Scientist: The target is the bacterial proteic killer suppression protein.

Target sequence: MIVSFGSKDTEKIWNGERVKNLPIEIQQIGRRKLRMINNSQIWTDLRIPPSNRLEKLKGSEFNSIRINDQWRITFRWIDNNAHDVEIIDYH

Starting minibinder: MSSAEKKAFKAKEKPLKKLGIDLKKVAKKADKDEKRDLYTAVYEYAKSGKTDKKAFAKAAISIKNLVVAILELDTKTARKLAKKAGLQ

Backbone model:
């Protein structure tokens, strides 16, 4: 389950609030991916579907799944929980 | 999408709806990438049934992940749906 957020904007999006500094489409897609993260029991479940492009970020405890070519969600996976979950602009 | 994927999707609409998964509703809300993933997952689910337990489990996880995401289900609802549909 998601137990902490890496940004206030990500937490607001999770709670159904709109934020002004992200495109509305990214907020909608991001919230859907957050639901997927929250319902995963092991982090490798997020390899499926393949469009998530799950990867472990080199040299860190962070994992990443894709929203689109520009935006991703990063998170640490600890004891079957997602920590520091954040929607980031990867460009 | 292939005609085989469309045929498998249509064939699973009624069975999955009886288990609480409305494939038409999910597909209508899905974006382009989600819809492709959903059709692929349902096809693999239908194809792999009794013959490939590993592929069947992966397809079931994909359907669960997509339904949870597209319909934005909370944890309690998602767990009930997955248990009822045998998608865990």
């Amino acid at each position: 389950m998601i137990v902490s957020f890496g940004s206030k904007d990500t937490e607001k999006i999770w709670n159904g609030e709109r934020v002004k500094n992200l495109p509305i489409e990214i907020q909608q897609i991001g919230r859907r991916k957050l639901r997927m993260i929250n319902n995963s029991q092991i982090w490798t479940d997020l390899r499926i579907p393949p469009s998530n492009r799950l990867e472990k970020l080199k040299g860190s405890e962070f994992n990443s799944i894709r929203i689109n070519d520009q935006w991703r969600i990063t998170f640490r996976w600890i004891d079957n929980n997602a920590h520091d979950v954040e929607i980031i602009d990867y460009h | 999408m292939s005609s085989a994927e469309k045929k498998a999707f249509k064939a699973k609409e009624k069975p999955l709806k009886k288990l609480g998964i409305d494939l038409k509703k999910v597909a209508k809300k899905a974006d382009k990438d989600e819809k492709r993933d959903l059709y692929t997952a349902v096809y693999e689910y239908a194809k792999s049934g009794k013959t490939d337990k590993k592929a069947f489990a992966k397809a079931a996880i994909s359907i669960k992940n997509l339904v949870v995401a597209i319909l934005e289900l909370d944890t309690k609802t998602a767990r009930k749906l997955a248990k009822k549909a045998g998608l865990q």

Colleague: Every structure and outcome here is a computed prediction, unconfirmed by experiment.

Scientist: The first step is K12Q/Y43K. What do those binder residues touch?

Colleague: Neither K12 in helix 1 nor Y43 in helix 3 keeps any contact with the target. Computed binding goes up, and this design becomes the reference, the best so far, on which we build. Q12 and K43 also stay off the target, so contacts don't explain the gain.

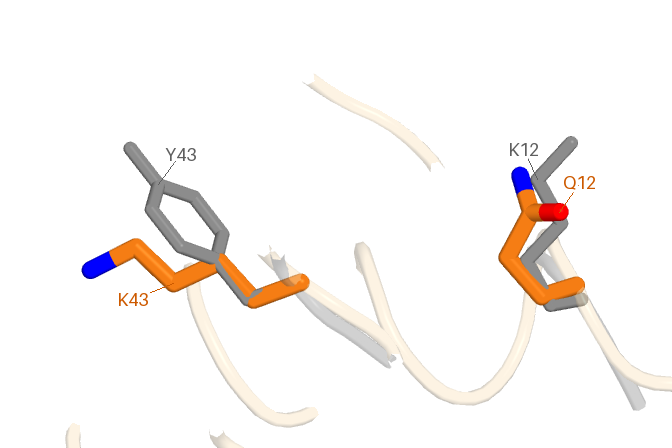
K12Q/Y43K, with old side chains in gray and new ones in orange; target residues, blue in the close-ups, are too distant to appear here. Throughout, dashed lines are the polar contacts of just the one model drawn; the text counts only contacts that most of the models share.

Scientist: What about E34D/L66V?

Colleague: E34 in helix 3 forms a salt bridge with target R32, and L66 in helix 4 rests against target P49. Predicted affinity falls sharply, and the binder can't be placed with confidence. Both replacements are shorter and may not reach their partners, though either could be responsible.

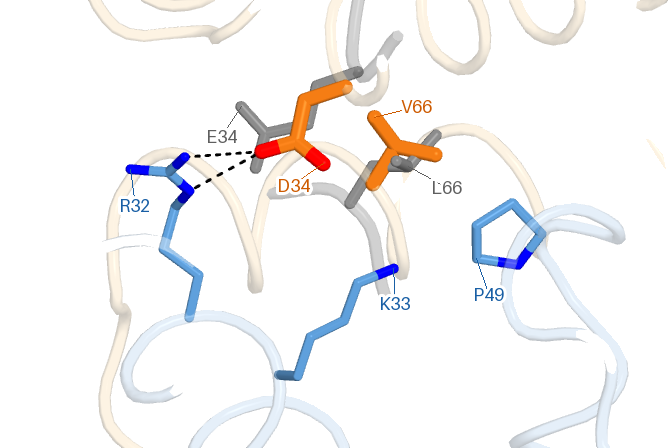
E34D/L66V beside target R32, K33 and P49.

Scientist: And K29R/R36G?

Colleague: K29 in helix 2 makes a backbone hydrogen bond to target R32, while R36 in helix 3 grazes target S51. The ranking is about the same, so the reference stays. R29 keeps the bond, as suits a backbone interaction, and G36 loses a contact that probably matters little.

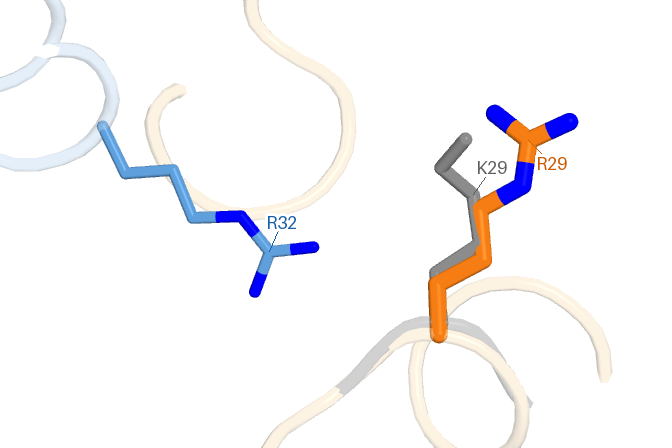
K29R with target R32.

Scientist: What happens with A69G/E72G?

Colleague: A69 in helix 4 sits against target R32 and M36. E72, in the following loop, lies along target R31 and R32, pairing with R31's charge. Computed binding is essentially unchanged, and the pair isn't kept. G69 makes a backbone hydrogen bond to target R35, which G72 just brushes. Binder A78 leaves target N39, but binder D33 gains a salt bridge to target R66, and binder I70 settles against target R32. These gains may offset the losses.

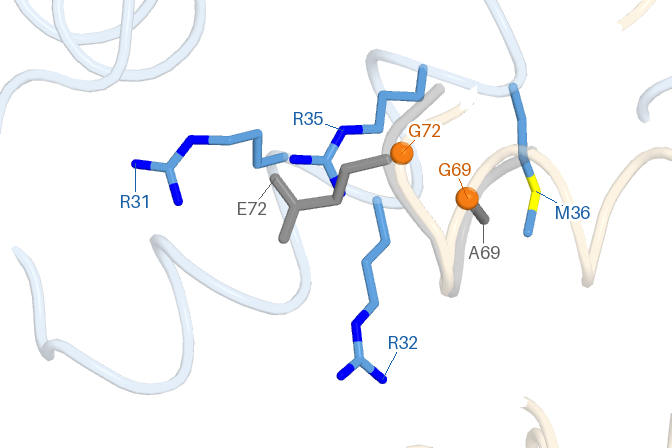
A69G/E72G among target R31, R32, R35 and M36.

Scientist: How does I61L/I70D fare?

Colleague: Both are in helix 4, where I61 contacts target D45 and I48, and I70 skims target R32. It ranks far lower. L61 retains only I48, and D70 has no lasting partner. Salt bridges form from binder D33 and E34 to target R66 and K33, respectively, but binder E72 loses its bridge to target R31, and packing around target R32 thins. A charge replacing hydrophobic I70 may unsettle the helix, although that mutation isn't isolated.

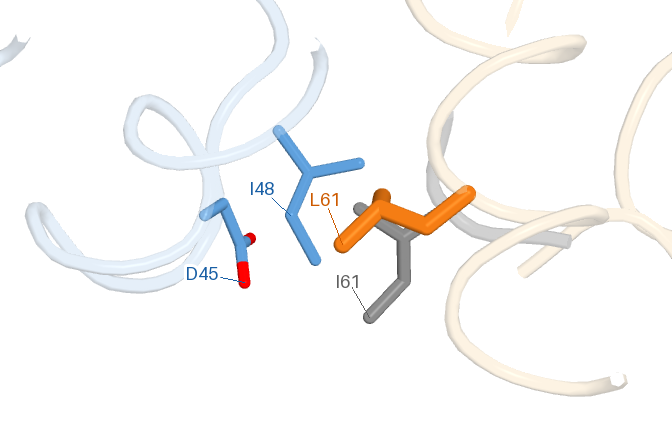
I61L next to target D45 and I48.

Scientist: What does N65K/E72P do?

Colleague: N65 in helix 4 touches target M36 and hydrogen-bonds to the backbone of target D45 and I48; E72 bridges to target R31. Computed binding goes down steeply, with no dependable pose. Lysine probably can't reproduce the short amide's bonds, and proline may distort the loop.

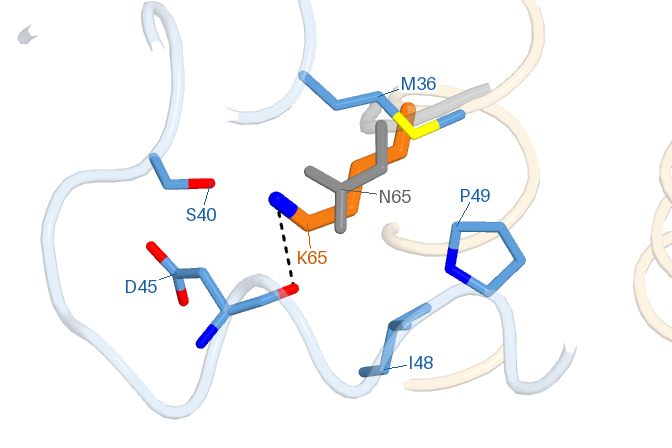
N65K with target M36, S40, D45, I48 and P49.

Scientist: And the step with V68L/R79E?

Colleague: V68 in helix 4 lies against target R35 and N39, and R79 in helix 5 against target M1. There is a large fall in predicted affinity, and the complex becomes uncertain. Leucine may crowd a site that fits valine, or the charge reversal may be costly.

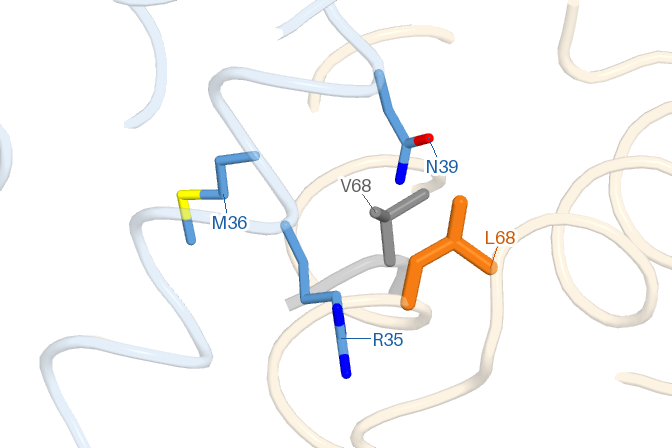
V68L beside target R35, M36 and N39.

Scientist: What comes of N65S/A69W?

Colleague: N65 bonds to the target's backbone, and A69 faces target R32 and M36. This ranks far below the reference, without a reliable placement. Serine may be too short for those bonds, and tryptophan too bulky for a space that holds a methyl group.

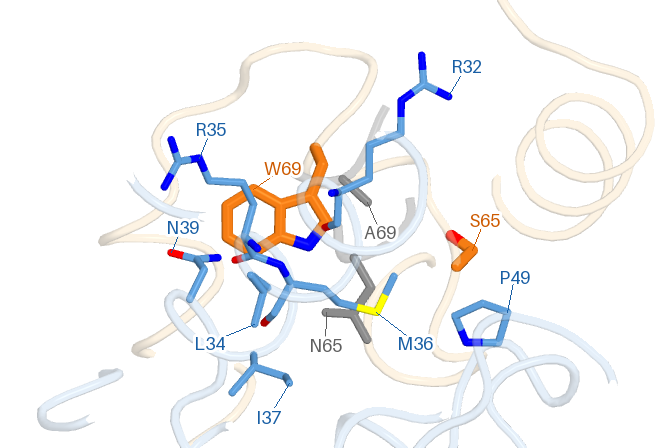
N65S/A69W laid onto the earlier design's pose, with target R32, L34, R35, M36, I37, N39 and P49.

Scientist: How about A69Y/R79H?

Colleague: Again A69 starts against target R32 and M36, while R79 meets target M1. Predicted affinity falls a long way, and no trustworthy pose emerges. A ring at binder position 69 plausibly collides with the target helix, though R79H could contribute.

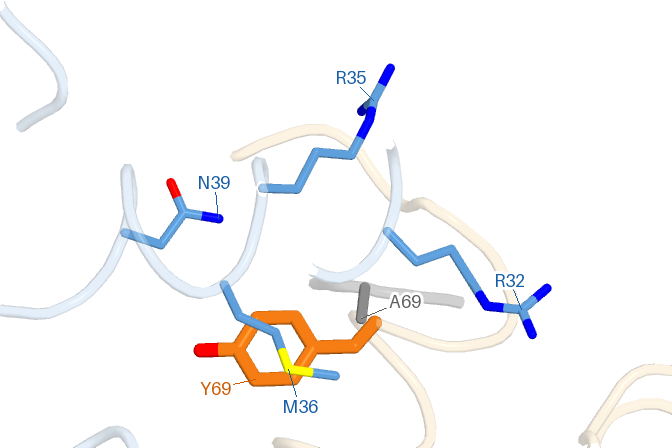
A69Y near target R32, R35, M36 and N39.

Scientist: What about K64I/I70W?

Colleague: These helix 4 residues make only glancing contacts, K64 with target N39 and D45, and I70 with target R32. Computed binding goes far down, leaving the binder's position unclear. Such light contacts hardly explain it; perhaps tryptophan disrupts the binder's own packing.

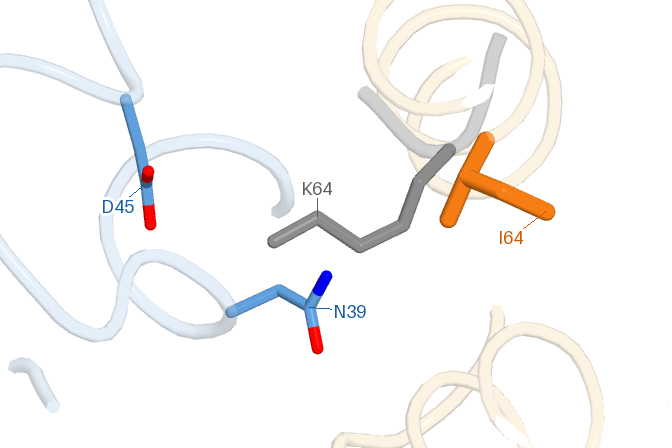
K64I with target N39 and D45.

Scientist: And K50A/K64F?

Colleague: K50 is in a loop with no regular target partner, and K64 brushes target N39 and D45. The design ranks higher and becomes the reference. A50 stays off the target and F64 only grazes N39, so the contacts offer no clear reason. Removing two lysines might ease the approach to an arginine-rich surface.

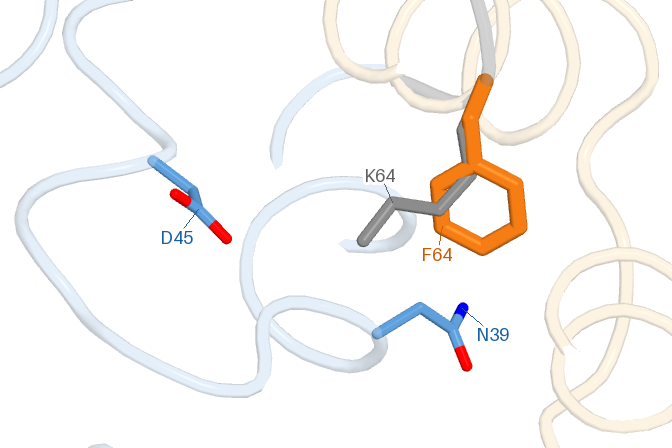
K64F with target N39 and D45.

Scientist: From there, what does I70Q/E72D do?

Colleague: I70 lightly touches target R32, and E72 now forms salt bridges with target R31 and R32. Predicted affinity falls heavily, and the pose is unresolved. Aspartate shortens the acid's reach, but this is also the third large loss involving I70, which suggests that the isoleucine supports the binder's structure.

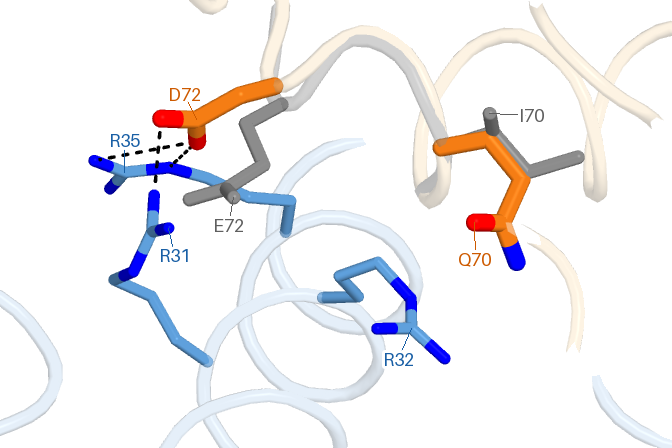
I70Q/E72D beside target R31, R32 and R35.

Scientist: How does N65I/L66F compare?

Colleague: N65 bonds to the backbone of target D45 and I48, and L66 leans on target P49. It ranks much lower. I65 contacts target M36 and D45 without hydrogen bonds, and F66 meets target M36 and P49. Binder K58, I61 and A78 each lose a contact. Hydrophobic packing seems a poor substitute for the amide's bonds, though the larger ring may also shift the helix.

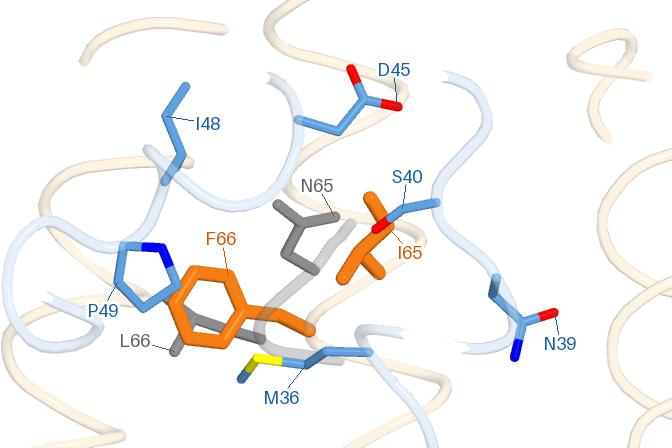
N65I/L66F among target M36, N39, S40, D45, I48 and P49.

Scientist: What happens with V26L/A69G?

Colleague: V26 in helix 2 has no consistent target contact, and A69 rests on target R32 and M36. Predicted affinity rises, and both mutations enter the reference. L26 remains off the target, G69 just skims target R32, and binder E72 loses its bridge to that arginine. Glycine may let the helices fit more closely, or leucine may improve internal packing. Since A69G/E72G makes no difference, glycine can't simply take the credit.

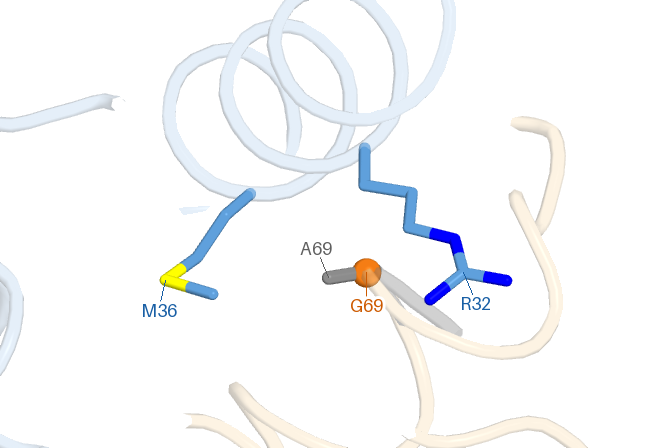
A69G next to target R32 and M36.

Scientist: And N65L/G69Y?

Colleague: N65 still holds the target's backbone, and G69 lightly meets target R32. Computed binding goes down sharply, with no credible pose. Leucine's side chain can't hydrogen-bond, and tyrosine probably lacks room, consistent with earlier steps at both positions.

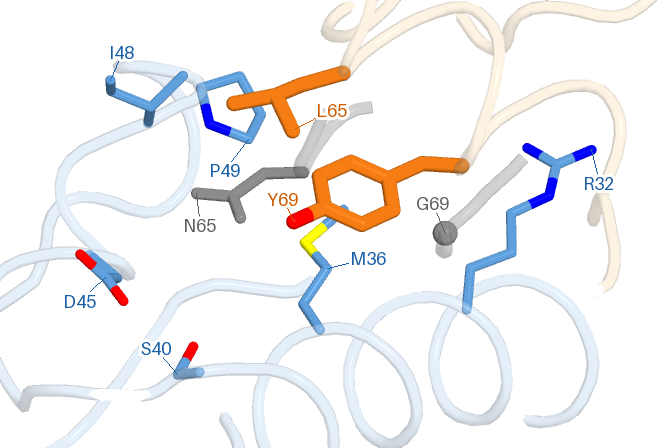
N65L/G69Y with target R32, M36, S40, D45, I48 and P49.

Scientist: What about I61Y/E72D?

Colleague: I61 contacts target D45 and I48. E72 lies along target R31, R32 and R35, with a salt bridge to R31. The variant ranks lower. Y61 keeps both partners and adds a hydrogen bond to D45, while D72 bridges to R31 and R35 but leaves R32. Binder A78 also loses target N39. The added polar bonds may not repay the lost packing and the cost of shedding water.

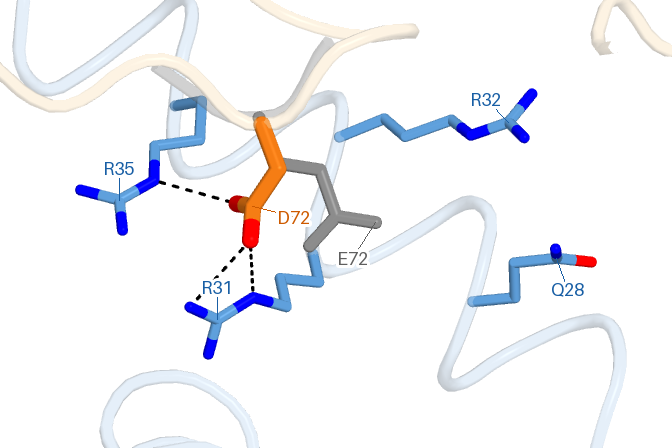
E72D near target Q28, R31, R32 and R35.

Scientist: How does S62T/V68D fare?

Colleague: S62 in helix 4 brushes target I48 and P49, and V68 sits against target R35 and N39. Predicted affinity falls steeply, and the arrangement is uncertain. Despite the nearby arginine, binder position 68 may need a compact nonpolar group more than a charge. Threonine's branching could also strain the helix.

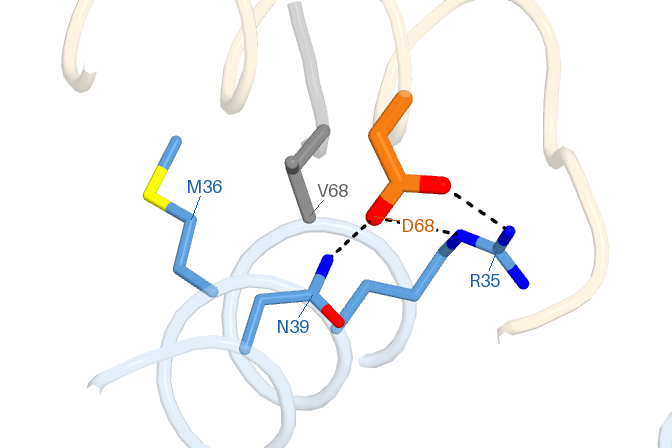
V68D beside target R35, M36 and N39.

Scientist: What does D33N/E34Y do?

Colleague: These helix 3 acids form salt bridges, D33 with target R66 and E34 with target R32. Computed binding goes down by a large margin. N33 only grazes target S51 and R66. Y34 hydrogen-bonds to target K33 and N52 and lies against target K33, M36 and P49, while binder D31 picks up a bridge to R32. The new contacts apparently can't replace two acids facing a positive surface.

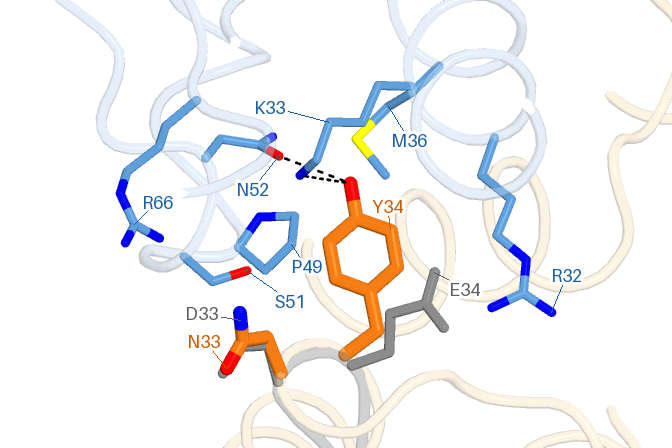
D33N/E34Y among target R32, K33, M36, P49, S51, N52 and R66.

Scientist: And D37T/L66F?

Colleague: D37 in helix 3 hydrogen-bonds to target S51, and both D37 and L66 touch target P49. This ranks far lower. T37 and F66 still meet P49, but the S51 bond is gone. Binder D33, S62 and F64 gain packing, whereas binder K58 and I61 lose target I48, and binder N65 loses target M36. The missing bond may matter, and both steps with L66F disturb helix 4's contacts, suggesting that the ring is too large.

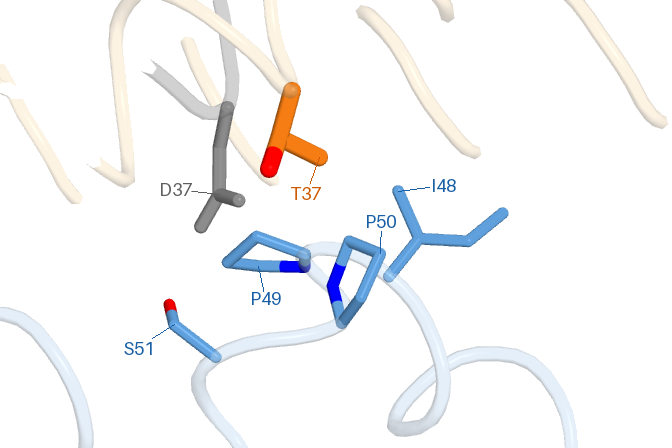
D37T with target I48, P49, P50 and S51.

Scientist: Which design is best overall?

Colleague: The one carrying K12Q/V26L/Y43K/K50A/K64F/A69G. It ranks far higher than the start, and its interface is predicted with confidence.

Final sequence: MSSAEKKAFKAQEKPLKKLGIDLKKLAKKADKDEKRDLYTAVKEYAKSGATDKKAFAKAAISIFNLVVGILELDTKTARKLAKKAGLQ

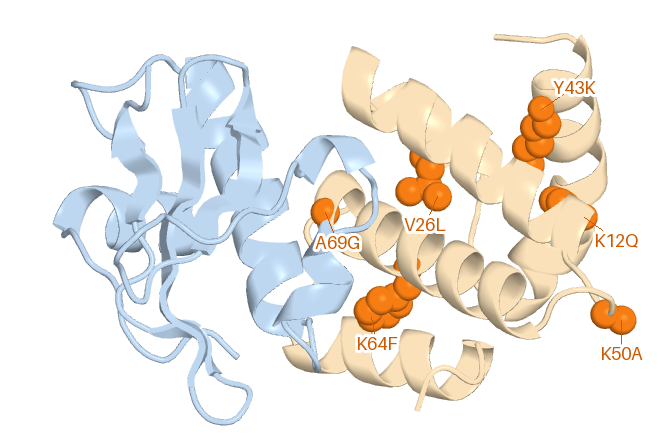
The whole final complex, with the target in pale blue, the binder in pale orange and side chains that differ from the start as orange spheres.

Scientist: So what does this target want from a binder?

Colleague: The mutations come in pairs, so individual preferences are inferences. The predictions favor acids facing the target's arginines: binder D33 at R66, E34 at R32 and E72 at R31, although E72 can go without cost alongside A69G. They also favor short polar groups, with binder N65 bonding to the backbone of target D45 and I48, and binder D37 to target S51.

Around these, moderately sized aliphatic side chains fit best: binder I61 against target D45 and I48, L66 against target P49, and V68 against target R35 and N39. Binder position 69 appears to need glycine or alanine, and position 70 its isoleucine. The gains come from mutations with little or no target contact, which leave this central pattern in place.

The predictions argue against replacing binder N65, putting rings at positions 66 or 69, adding charge at 68 or 70, or removing the helix 3 acids, even where the replacement makes new contacts.